Side-chain changes in a minibinder against a DUF2750 protein

A loop lysine stood out in the binding site on the DUF2750 domain-containing protein from Bacteroidota. In the starting complex with a 79-residue minibinder, aromatic rings from the binder gathered around this lysine while an aspartate paired with its charge. All structures here were computed, and each change in binding reflects how a prediction model rated that variant's interface, not a measurement.

The target sequence, possibly one domain of the protein: MLQDTITLQNQHKNFIKKVSESQIVYALKGDKGYAVSYSNDMEHEDGSPVQVVCFWSVEALAKSCIENEWEEYIVDSIPLNDFLENWCLGMNSDGIMTGTDFNSNLFGSEVEPIELILDIIEELKRIEKPLEFIKFENIEDLETQIREVLNS

The starting binder: SPRARLAAILERMADAAEDDGNSFFFDPPEFILLEPFYSSDDPAVRKAFHELYGEVFIRVLARSYRLREERGRRRRRRR

Predicted starting complex, target first:
């Protein structure tokens, strides 16, 4: 329990570090859309499980999950700016969680998309790596606008 | 005026997303109409775009949180 929590926290931090440095996020794309799992921890009020869309920091890790129900999927790469200003915001609006660095047994961190944005922005600032957006002036602009909503 | 046109497009995008917040964030069809603003060579035009987009963005994001609270989510009981 506590050890599993610490392991997932370290895995999450490593995901954040890797995607901030590479500025690429990997996903699995199939004919019907991107790979989806279902949360073991979160459910909607009607009892249905919350959807989790899976992302990987490393291409090889994503490839290791191409089996069973995902065997027809292929790896797709998503630029980090697109991930932050489009994917995470849209998923947040739909109530969909992110799954980060799931292993082939589909075990990994489930993270709120807005929290993932803020964690990545914090890391980008720490390593002094800017990121250009279409919709926002810079990472600080995106962060400021998100935090304004969260603090309202 | 160009600023008024920009604001009108953004308001239409926000209105279209009233019951479906993801339609604003996943580049709705109207987003192509904004290209002259966000890709402008004039930095003042790009800055005006980011300011107005941000104003609408805050409203749409805040609305999406209210909709999520109305639908409810909860932690599952463990077995």
């Amino acid at each position: 329990m506590l050890q599993d929590t610490i392991t997932l926290q370290n895995q999450h931090k490593n995901f954040i570090k890797k995607v901030s440095e590479s500025q690429i996020v990997y996903a699995l794309k199939g004919d019907k859309g991107y790979a989806v799992s279902y949360s073991n921890d979160m459910e909607h009020e009607d009892g249905s499980p919350v959807q989790v869309v899976c992302f990987w920091s490393v291409e090889a890790l994503a490839k290791s999950c191409i089996e069973n129900e995902w065997e027809e999927y292929i790896v797709d790469s998503i630029p980090l700016n697109d991930f932050l200003e489009n994917w995470c915001l849209g998923m947040n609006s739909d109530g969909i969680m992110t799954g980060t660095d799931f292993n082939s047994n589909l075990f990994g961190s489930e993270v709120e998309p807005i929290e993932l944005i803020l964690d990545i922005i914090e890391e980008l600032k720490r390593i002094e790596k800017p990121l250009e957006f279409i919709k926002f002036e810079n990472i600080e602009d995106l962060e400021t606008q998100i935090r304004e909503v969260l603090n309202s | 005026s160009p600023r008024a046109r920009l604001a009108a497009i953004l308001e239409r995008m926000a209105d279209a997303a009233e019951d479906d917040g993801n339609s604003f964030f996943f580049d709705p069809p109207e987003f192509i109409l904004l290209e002259p603003f966000y890709s402008s060579d004039d930095p003042a035009v790009r800055k005006a775009f980011h300011e107005l987009y941000g104003e609408v963005f805050i409203r749409v994001l805040a609305r999406s949180y209210r909709l999520r609270e109305e639908r409810g989510r909860r932690r599952r009981r463990r077995r």

The lysine was the target's K135. Nearby, the binder's second and fourth helices lay against the target helices carrying L89 and V149, and its arginine-rich tail reached the acidic strand around the target's E43. The starting binder served as the first running best, and each mutant was made from the running best and compared with it.

The first mutant, F49→L in the binder's fourth helix, was predicted to bind much more weakly. The phenylalanine had rested against the target's K135, whereas leucine found no steady partner, and the binder's F31 also lost touch with the target's I134. The smaller side chain probably could not complete the packing around this loop, and F49 stayed.

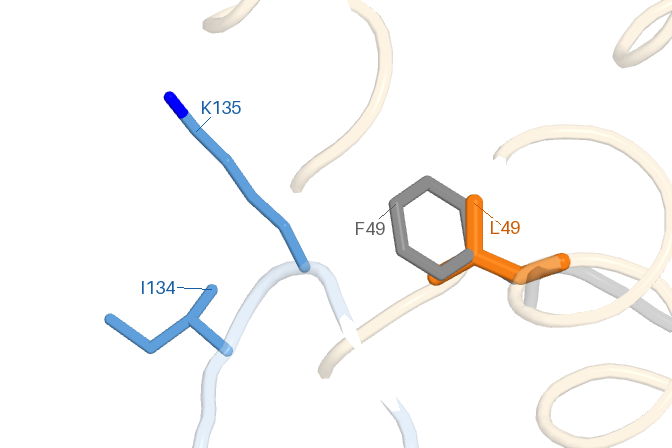
F49→L beside the target's I134 and K135, with the old side chain gray, the new one orange and target residues blue. Here and below, any dashes link polar atoms that lie close in one sampled model; the description keeps to bonds found in a majority of the models.

L61→Y, further along that helix, gave a mutant predicted to bind more weakly, and it was dropped. Leucine had sat against the target's I146 and V149. Tyrosine kept V149 but traded I146 for L89, and the salt bridge from the binder's D27 to the target's K135 disappeared. The larger ring may have nudged the binder out of place.

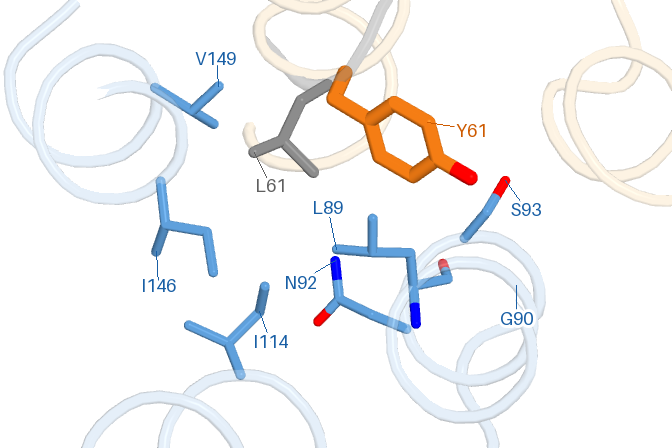
L61→Y with the target's L89, I146 and V149 among the surrounding residues.

With I58→M, also in the fourth helix, the binder was predicted to bind more tightly. Methionine preserved the contacts with the target's E148 and V149 and added Q145, perhaps because a long, flexible side chain reaches further along a helix surface than branched isoleucine does. This mutant became the running best.

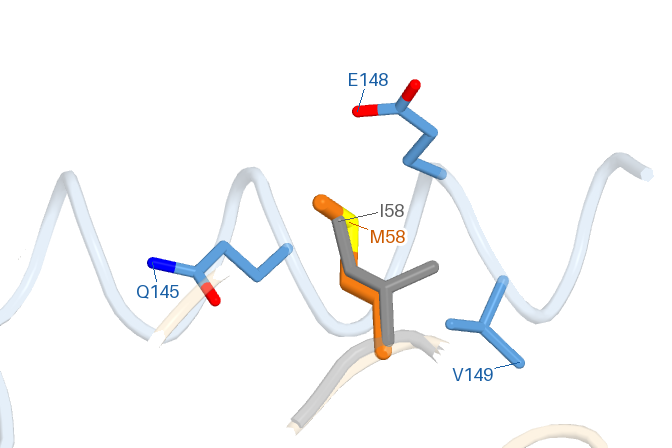
I58→M beside the target's Q145, E148 and V149.

The mutant carrying F25→T, in the second helix, was predicted to bind far more weakly. Phenylalanine had covered the target's L89, G90 and S93 while its backbone hydrogen-bonded to K135. With threonine, the binder could not be placed reliably, so no new contacts could be read. Glycine leaves room on a helix surface, and a broad ring plausibly filled that space better. F25 was retained.

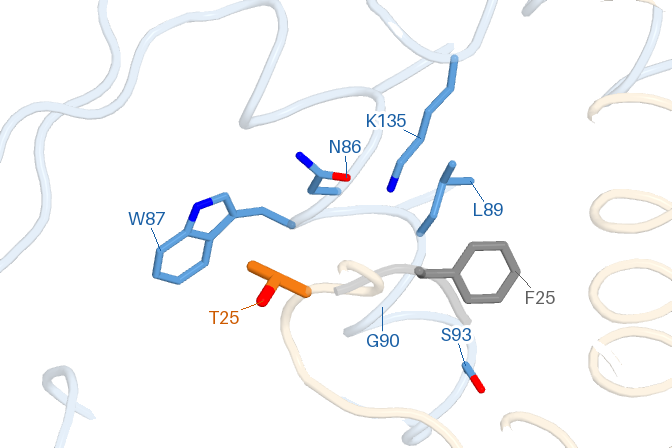
F25→T, with the mutant laid onto the earlier pose, near the target's L89, G90, S93 and K135.

R68→F/R74→F changed the fourth helix and the tail together, and this mutant was predicted to bind more weakly. The binder's R68 had hydrogen-bonded to the target's N92 and paired with E112, while its R74 had paired with the target's E43. The new rings found other target surfaces, F68 on S93 and G95, and F74 on H44, V50, G95, M97 and E112. That packing apparently did not repay the lost polar bonds, though neither change could be blamed alone. Both were discarded.

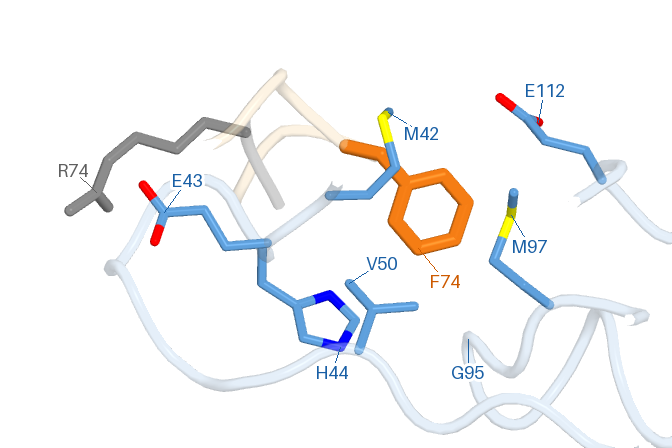
R74→F among the target's E43, H44, V50, G95, M97 and E112.

H50→W/M58→N/G72→N was predicted to bind much more weakly and was set aside. Tryptophan still lay against the target's K135, F136 and E137 but lacked histidine's hydrogen bond to the I134 backbone. The binder's N58 replaced packing with hydrogen bonds to the target's Q145 and E148, and in the tail N72 exchanged a backbone bond with the target's E45 for bonds to H44 and G95. New hydrogen bonds need not help, since polar groups must shed water to form them, but the source of this loss was not isolated.

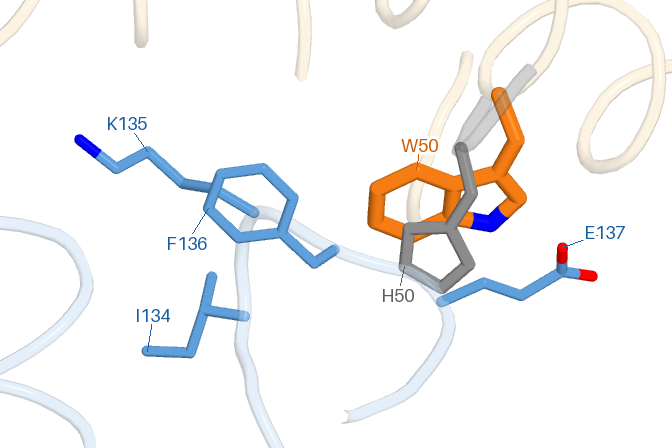
H50→W against the target's I134, K135, F136 and E137.

After F26→H/F57→L, in the second and fourth helices, the binder was predicted to bind far more weakly. Histidine gained a hydrogen bond to the target's D94 but let go of N86 and W87. The binder's F57 had spanned the target's L89, F136, Q145 and I146, of which leucine reached only F136. Reduced nonpolar coverage at either position was a likely cause, and neither change was kept.

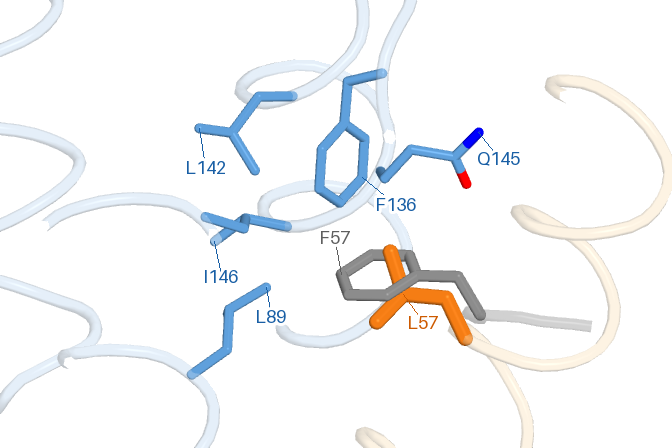
F57→L amid the target's L89, F136, L142, Q145 and I146.

R75→F, in the short strand of the binder's tail, produced a mutant predicted to bind more tightly. Arginine had only grazed the target's D41 and M42, whereas phenylalanine settled onto H44, V50, G95, M97 and E112. The tail gained backbone hydrogen bonds with the target's H44 and D46, although salt bridges to E112 were lost. The binder's F74 had reached the same patch in an earlier mutant, so the benefit may have depended on which position supplied the ring, or on keeping R68. F75 joined the running best.

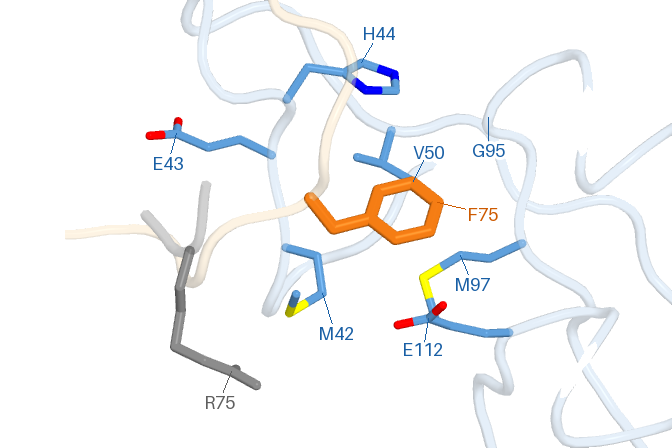
R75→F, with the old binder laid onto the new pose, by the target's H44, V50, G95, M97 and E112.

The pair G72→R/F75→R left the binder predicted to bind much more weakly, so it was not adopted. R72 touched the target's V50 and paired with E112, but the glycine's backbone bonds to E45 and D46 were gone. R75 left the ring's patch for the target's D41, M42 and E43. The tail seemed to have slid along the target strand, and its new salt bridges did not compensate.

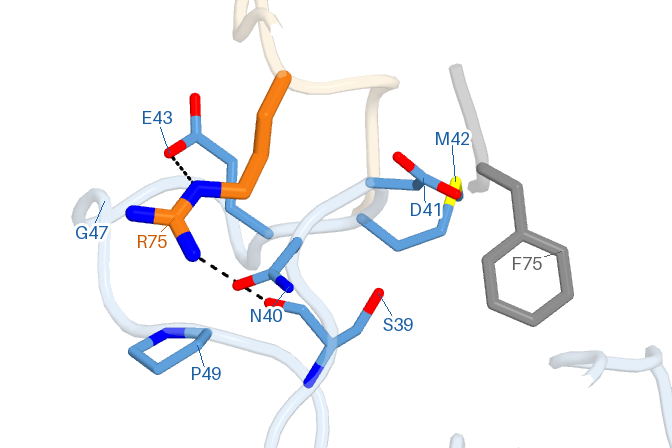
F75→R, with the old binder laid onto the new pose, near the target's S39, D41, M42 and E43.

N22→A/F26→Y, both in the second helix, was predicted to bind more tightly. Alanine gave up asparagine's hydrogen bond to the target's D94 and lay against G90. Tyrosine kept a ring on the target's N86 and G90, lost W87, and hydrogen-bonded to D94 and the M91 backbone. Its hydroxyl may have taken over the asparagine's polar role, but the credit belonged to the pair, and both changes were carried forward.

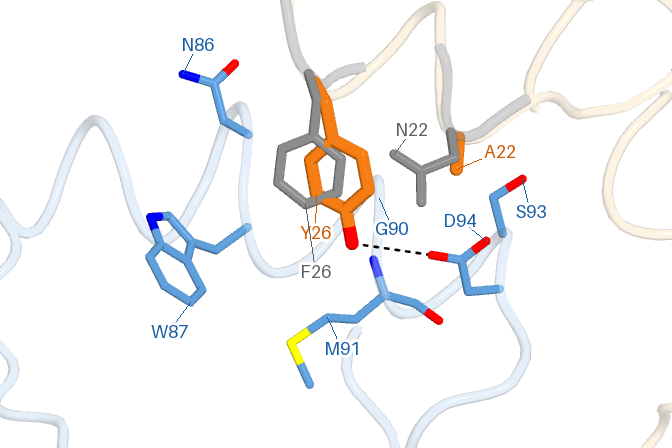
N22→A/F26→Y beside the target's N86, G90, M91, S93 and D94.

With Y26→S/F31→W/F75→R, the binder was predicted to bind far more weakly. In its third helix, W31 met the target's I134 and K135 as phenylalanine had, but neither S26 nor R75 held a lasting contact. Stripping rings from separate parts of the interface probably explained the loss, and the running best stood.

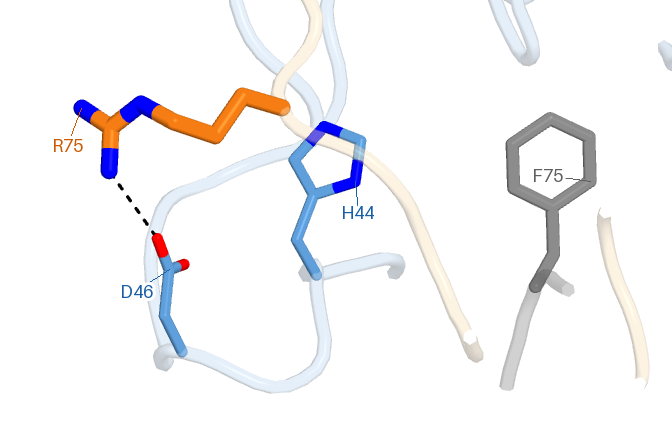
F75→R, with the old binder laid onto the new pose, near the target's H44 and D46.

A22→S/R77→Y made little difference to predicted binding. Serine kept alanine's contacts and added a hydrogen bond to the target's D94, while tyrosine in the tail leaned on the target's M42 just as arginine had. The extra bond brought no evident gain, and the pair was not kept.

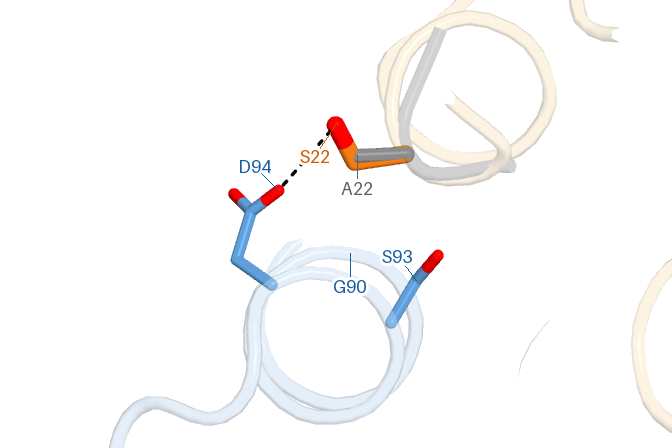
A22→S beside the target's G90, S93 and D94.

The charge reversal R78→E, near the tail's end, was predicted to make the binder bind more weakly. Arginine had lain along the target from N40 to E43, hydrogen-bonding to the backbone of S39, N40 and M42. Glutamate made no stable contact, plausibly because its side chain could not donate those bonds and was repelled by the target's D41 and E43. R78 remained.

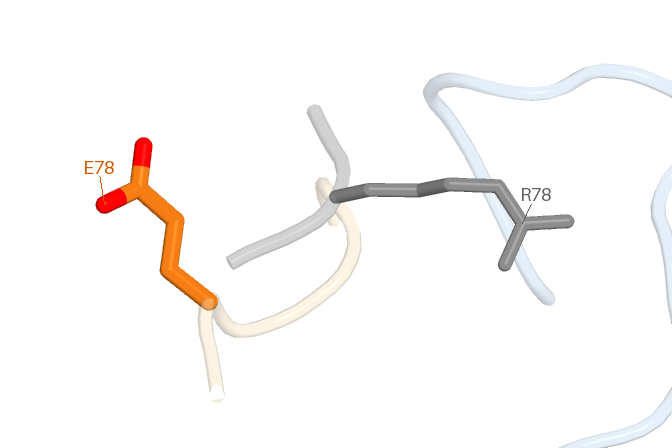
R78→E, with the old binder laid onto the new pose and no target residue close enough to draw.

On its own, F75→R gave a mutant predicted to bind more weakly. Arginine abandoned the patch around the target's V50 and M97 and merely brushed D41 and M42. Salt bridges to the target's E112 returned without making up the difference, which supported a contribution from the ring itself. F75 stayed.

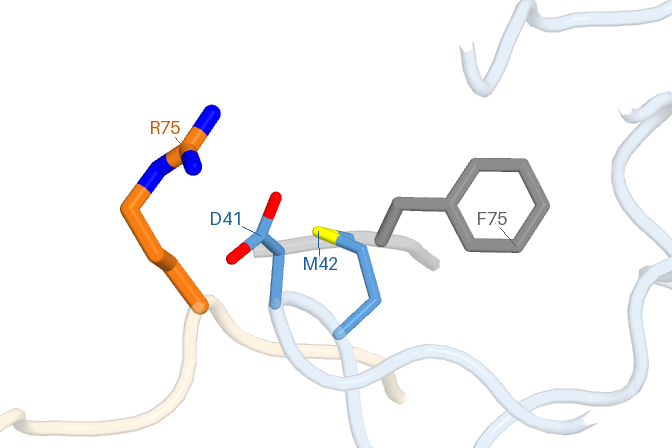
F75→R, with the old binder laid onto the new pose, by the target's D41 and M42.

The Y38→W mutant, altered in the third helix, was predicted to bind about as tightly as the running best. Either ring touched only the target's I134, so the larger one seemed to have nothing more to cover. Tyrosine was retained.

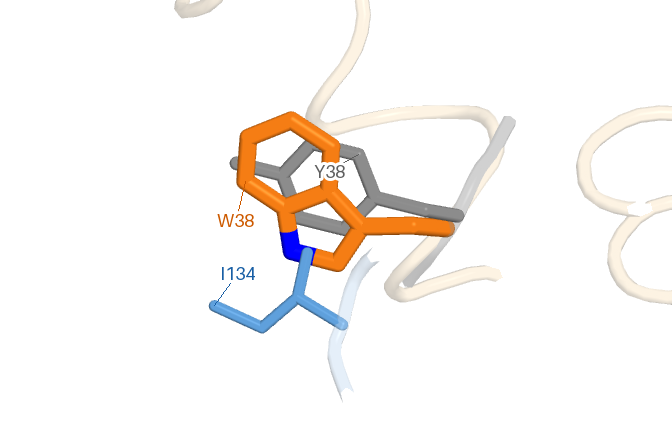
Y38→W next to the target's I134.

Y26→E/Y65→R/F75→R was predicted to bind much more weakly and was discarded. E26 put a negative charge near the target's D94, where tyrosine had made a hydrogen bond. In the fourth helix, R65 bonded to the backbone of the target's V149 and L150 but no longer packed against N92 or V149, and R75 hardly reached the target. Repulsion and lost ring packing probably both contributed.

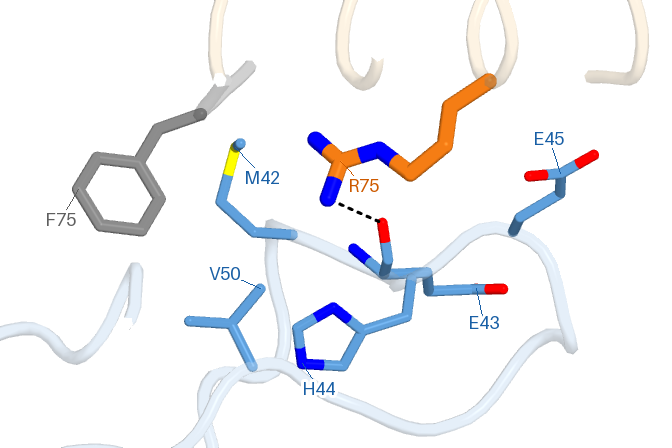
F75→R, with the old binder laid onto the new pose, near the target's M42, E43, H44 and V50.

M58→I restored the starting residue and left predicted binding about the same. Isoleucine now touched the target's Q145 and V149, missing only E148 among methionine's partners. Methionine's earlier advantage thus appeared to depend on the rest of the binder, though M58 stayed in the running best.

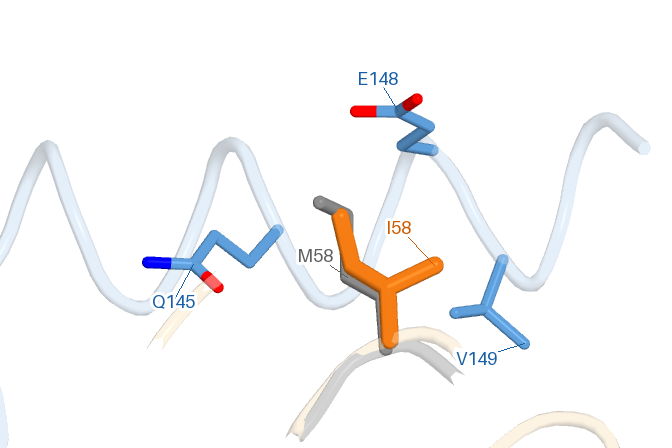
M58→I beside the target's Q145, E148 and V149.

With F31→W alone, predicted binding was essentially unchanged. Tryptophan held on to the target's K135 while losing I134, which suggested that either ring would serve and that the other changes had driven the loss in Y26→S/F31→W/F75→R. F31 was kept.

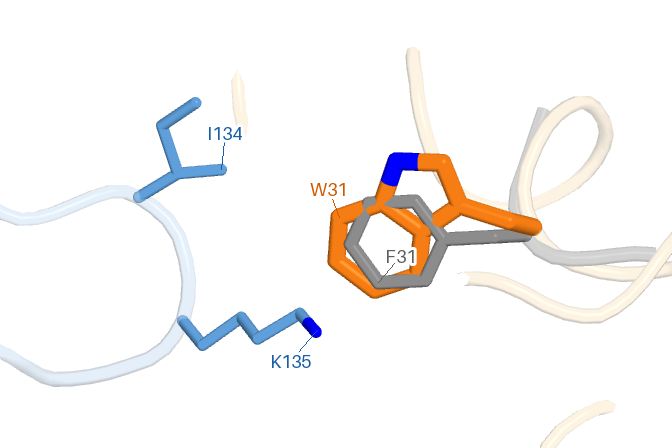
F31→W against the target's I134 and K135.

L6→I/G21→P/Y65→F, spread over the first, second and fourth helices, was predicted to bind more tightly and became the running best. Binder position 6 had no steady target contact before or after, and position 21 only skimmed the target's S93. F65 lost tyrosine's hydrogen bond to the target's N92 but kept its packing on N92, V149 and L150 and added I114. A fully nonpolar ring may have suited that surface, or proline may have steadied its helix, but no mutant separated these effects.

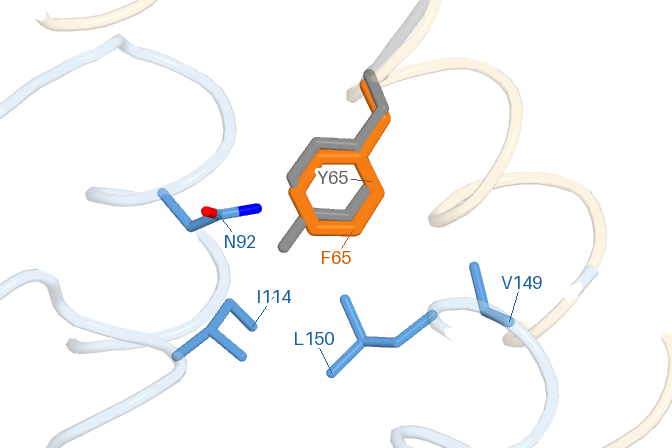
Y65→F among the target's N92, I114, V149 and L150.

That mutant was the best overall. It carried L6→I/G21→P/N22→A/F26→Y/I58→M/Y65→F/R75→F, had a confidently modelled interface, and was predicted to bind far more tightly than the start.

Its sequence: SPRARIAAILERMADAAEDDPASFFYDPPEFILLEPFYSSDDPAVRKAFHELYGEVFMRVLARSFRLREERGRRFRRRR

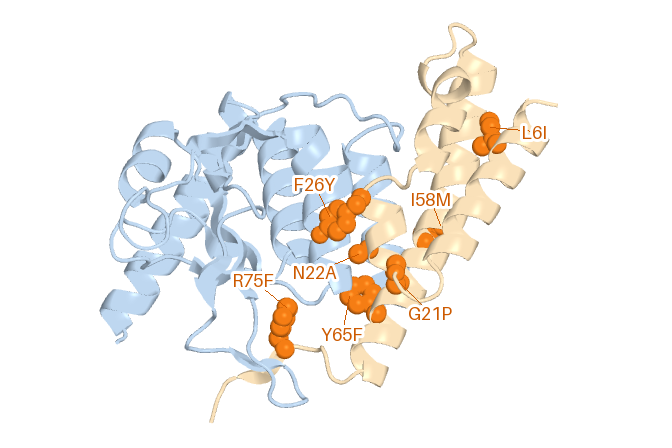
The whole final complex, with the target pale blue, the binder pale orange and side chains that differ from the start as orange spheres.

Against this target, the predictions favored aromatic rings spread across the site. Around the target's K135, they favored the binder's F49 over leucine, in a cluster with H50, Y53 and the D27 salt bridge, while binder positions 31 and 38 tolerated tryptophan without gain. Over the target's G90, they favored the binder's F25 and the pairing of a small residue at 22 with tyrosine at 26. Along the target's I146, V149 and L150, the best binder presented a nonpolar face of F57, L61, F65 and M58, where isoleucine served about as well. The evidence for F57 and F65 came only from combined changes.

In the binder's tail, the predictions favored phenylalanine at 75 for the patch around the target's H44, V50 and M97, with backbone pairing along the strand and arginine at 78 beside the target's D41 and E43. They argued against replacing the central rings with smaller or charged residues, putting tyrosine at binder position 61, and introducing glutamate near the target's acidic side chains. Extra hydrogen bonds and salt bridges were not predicted to make up for lost ring packing.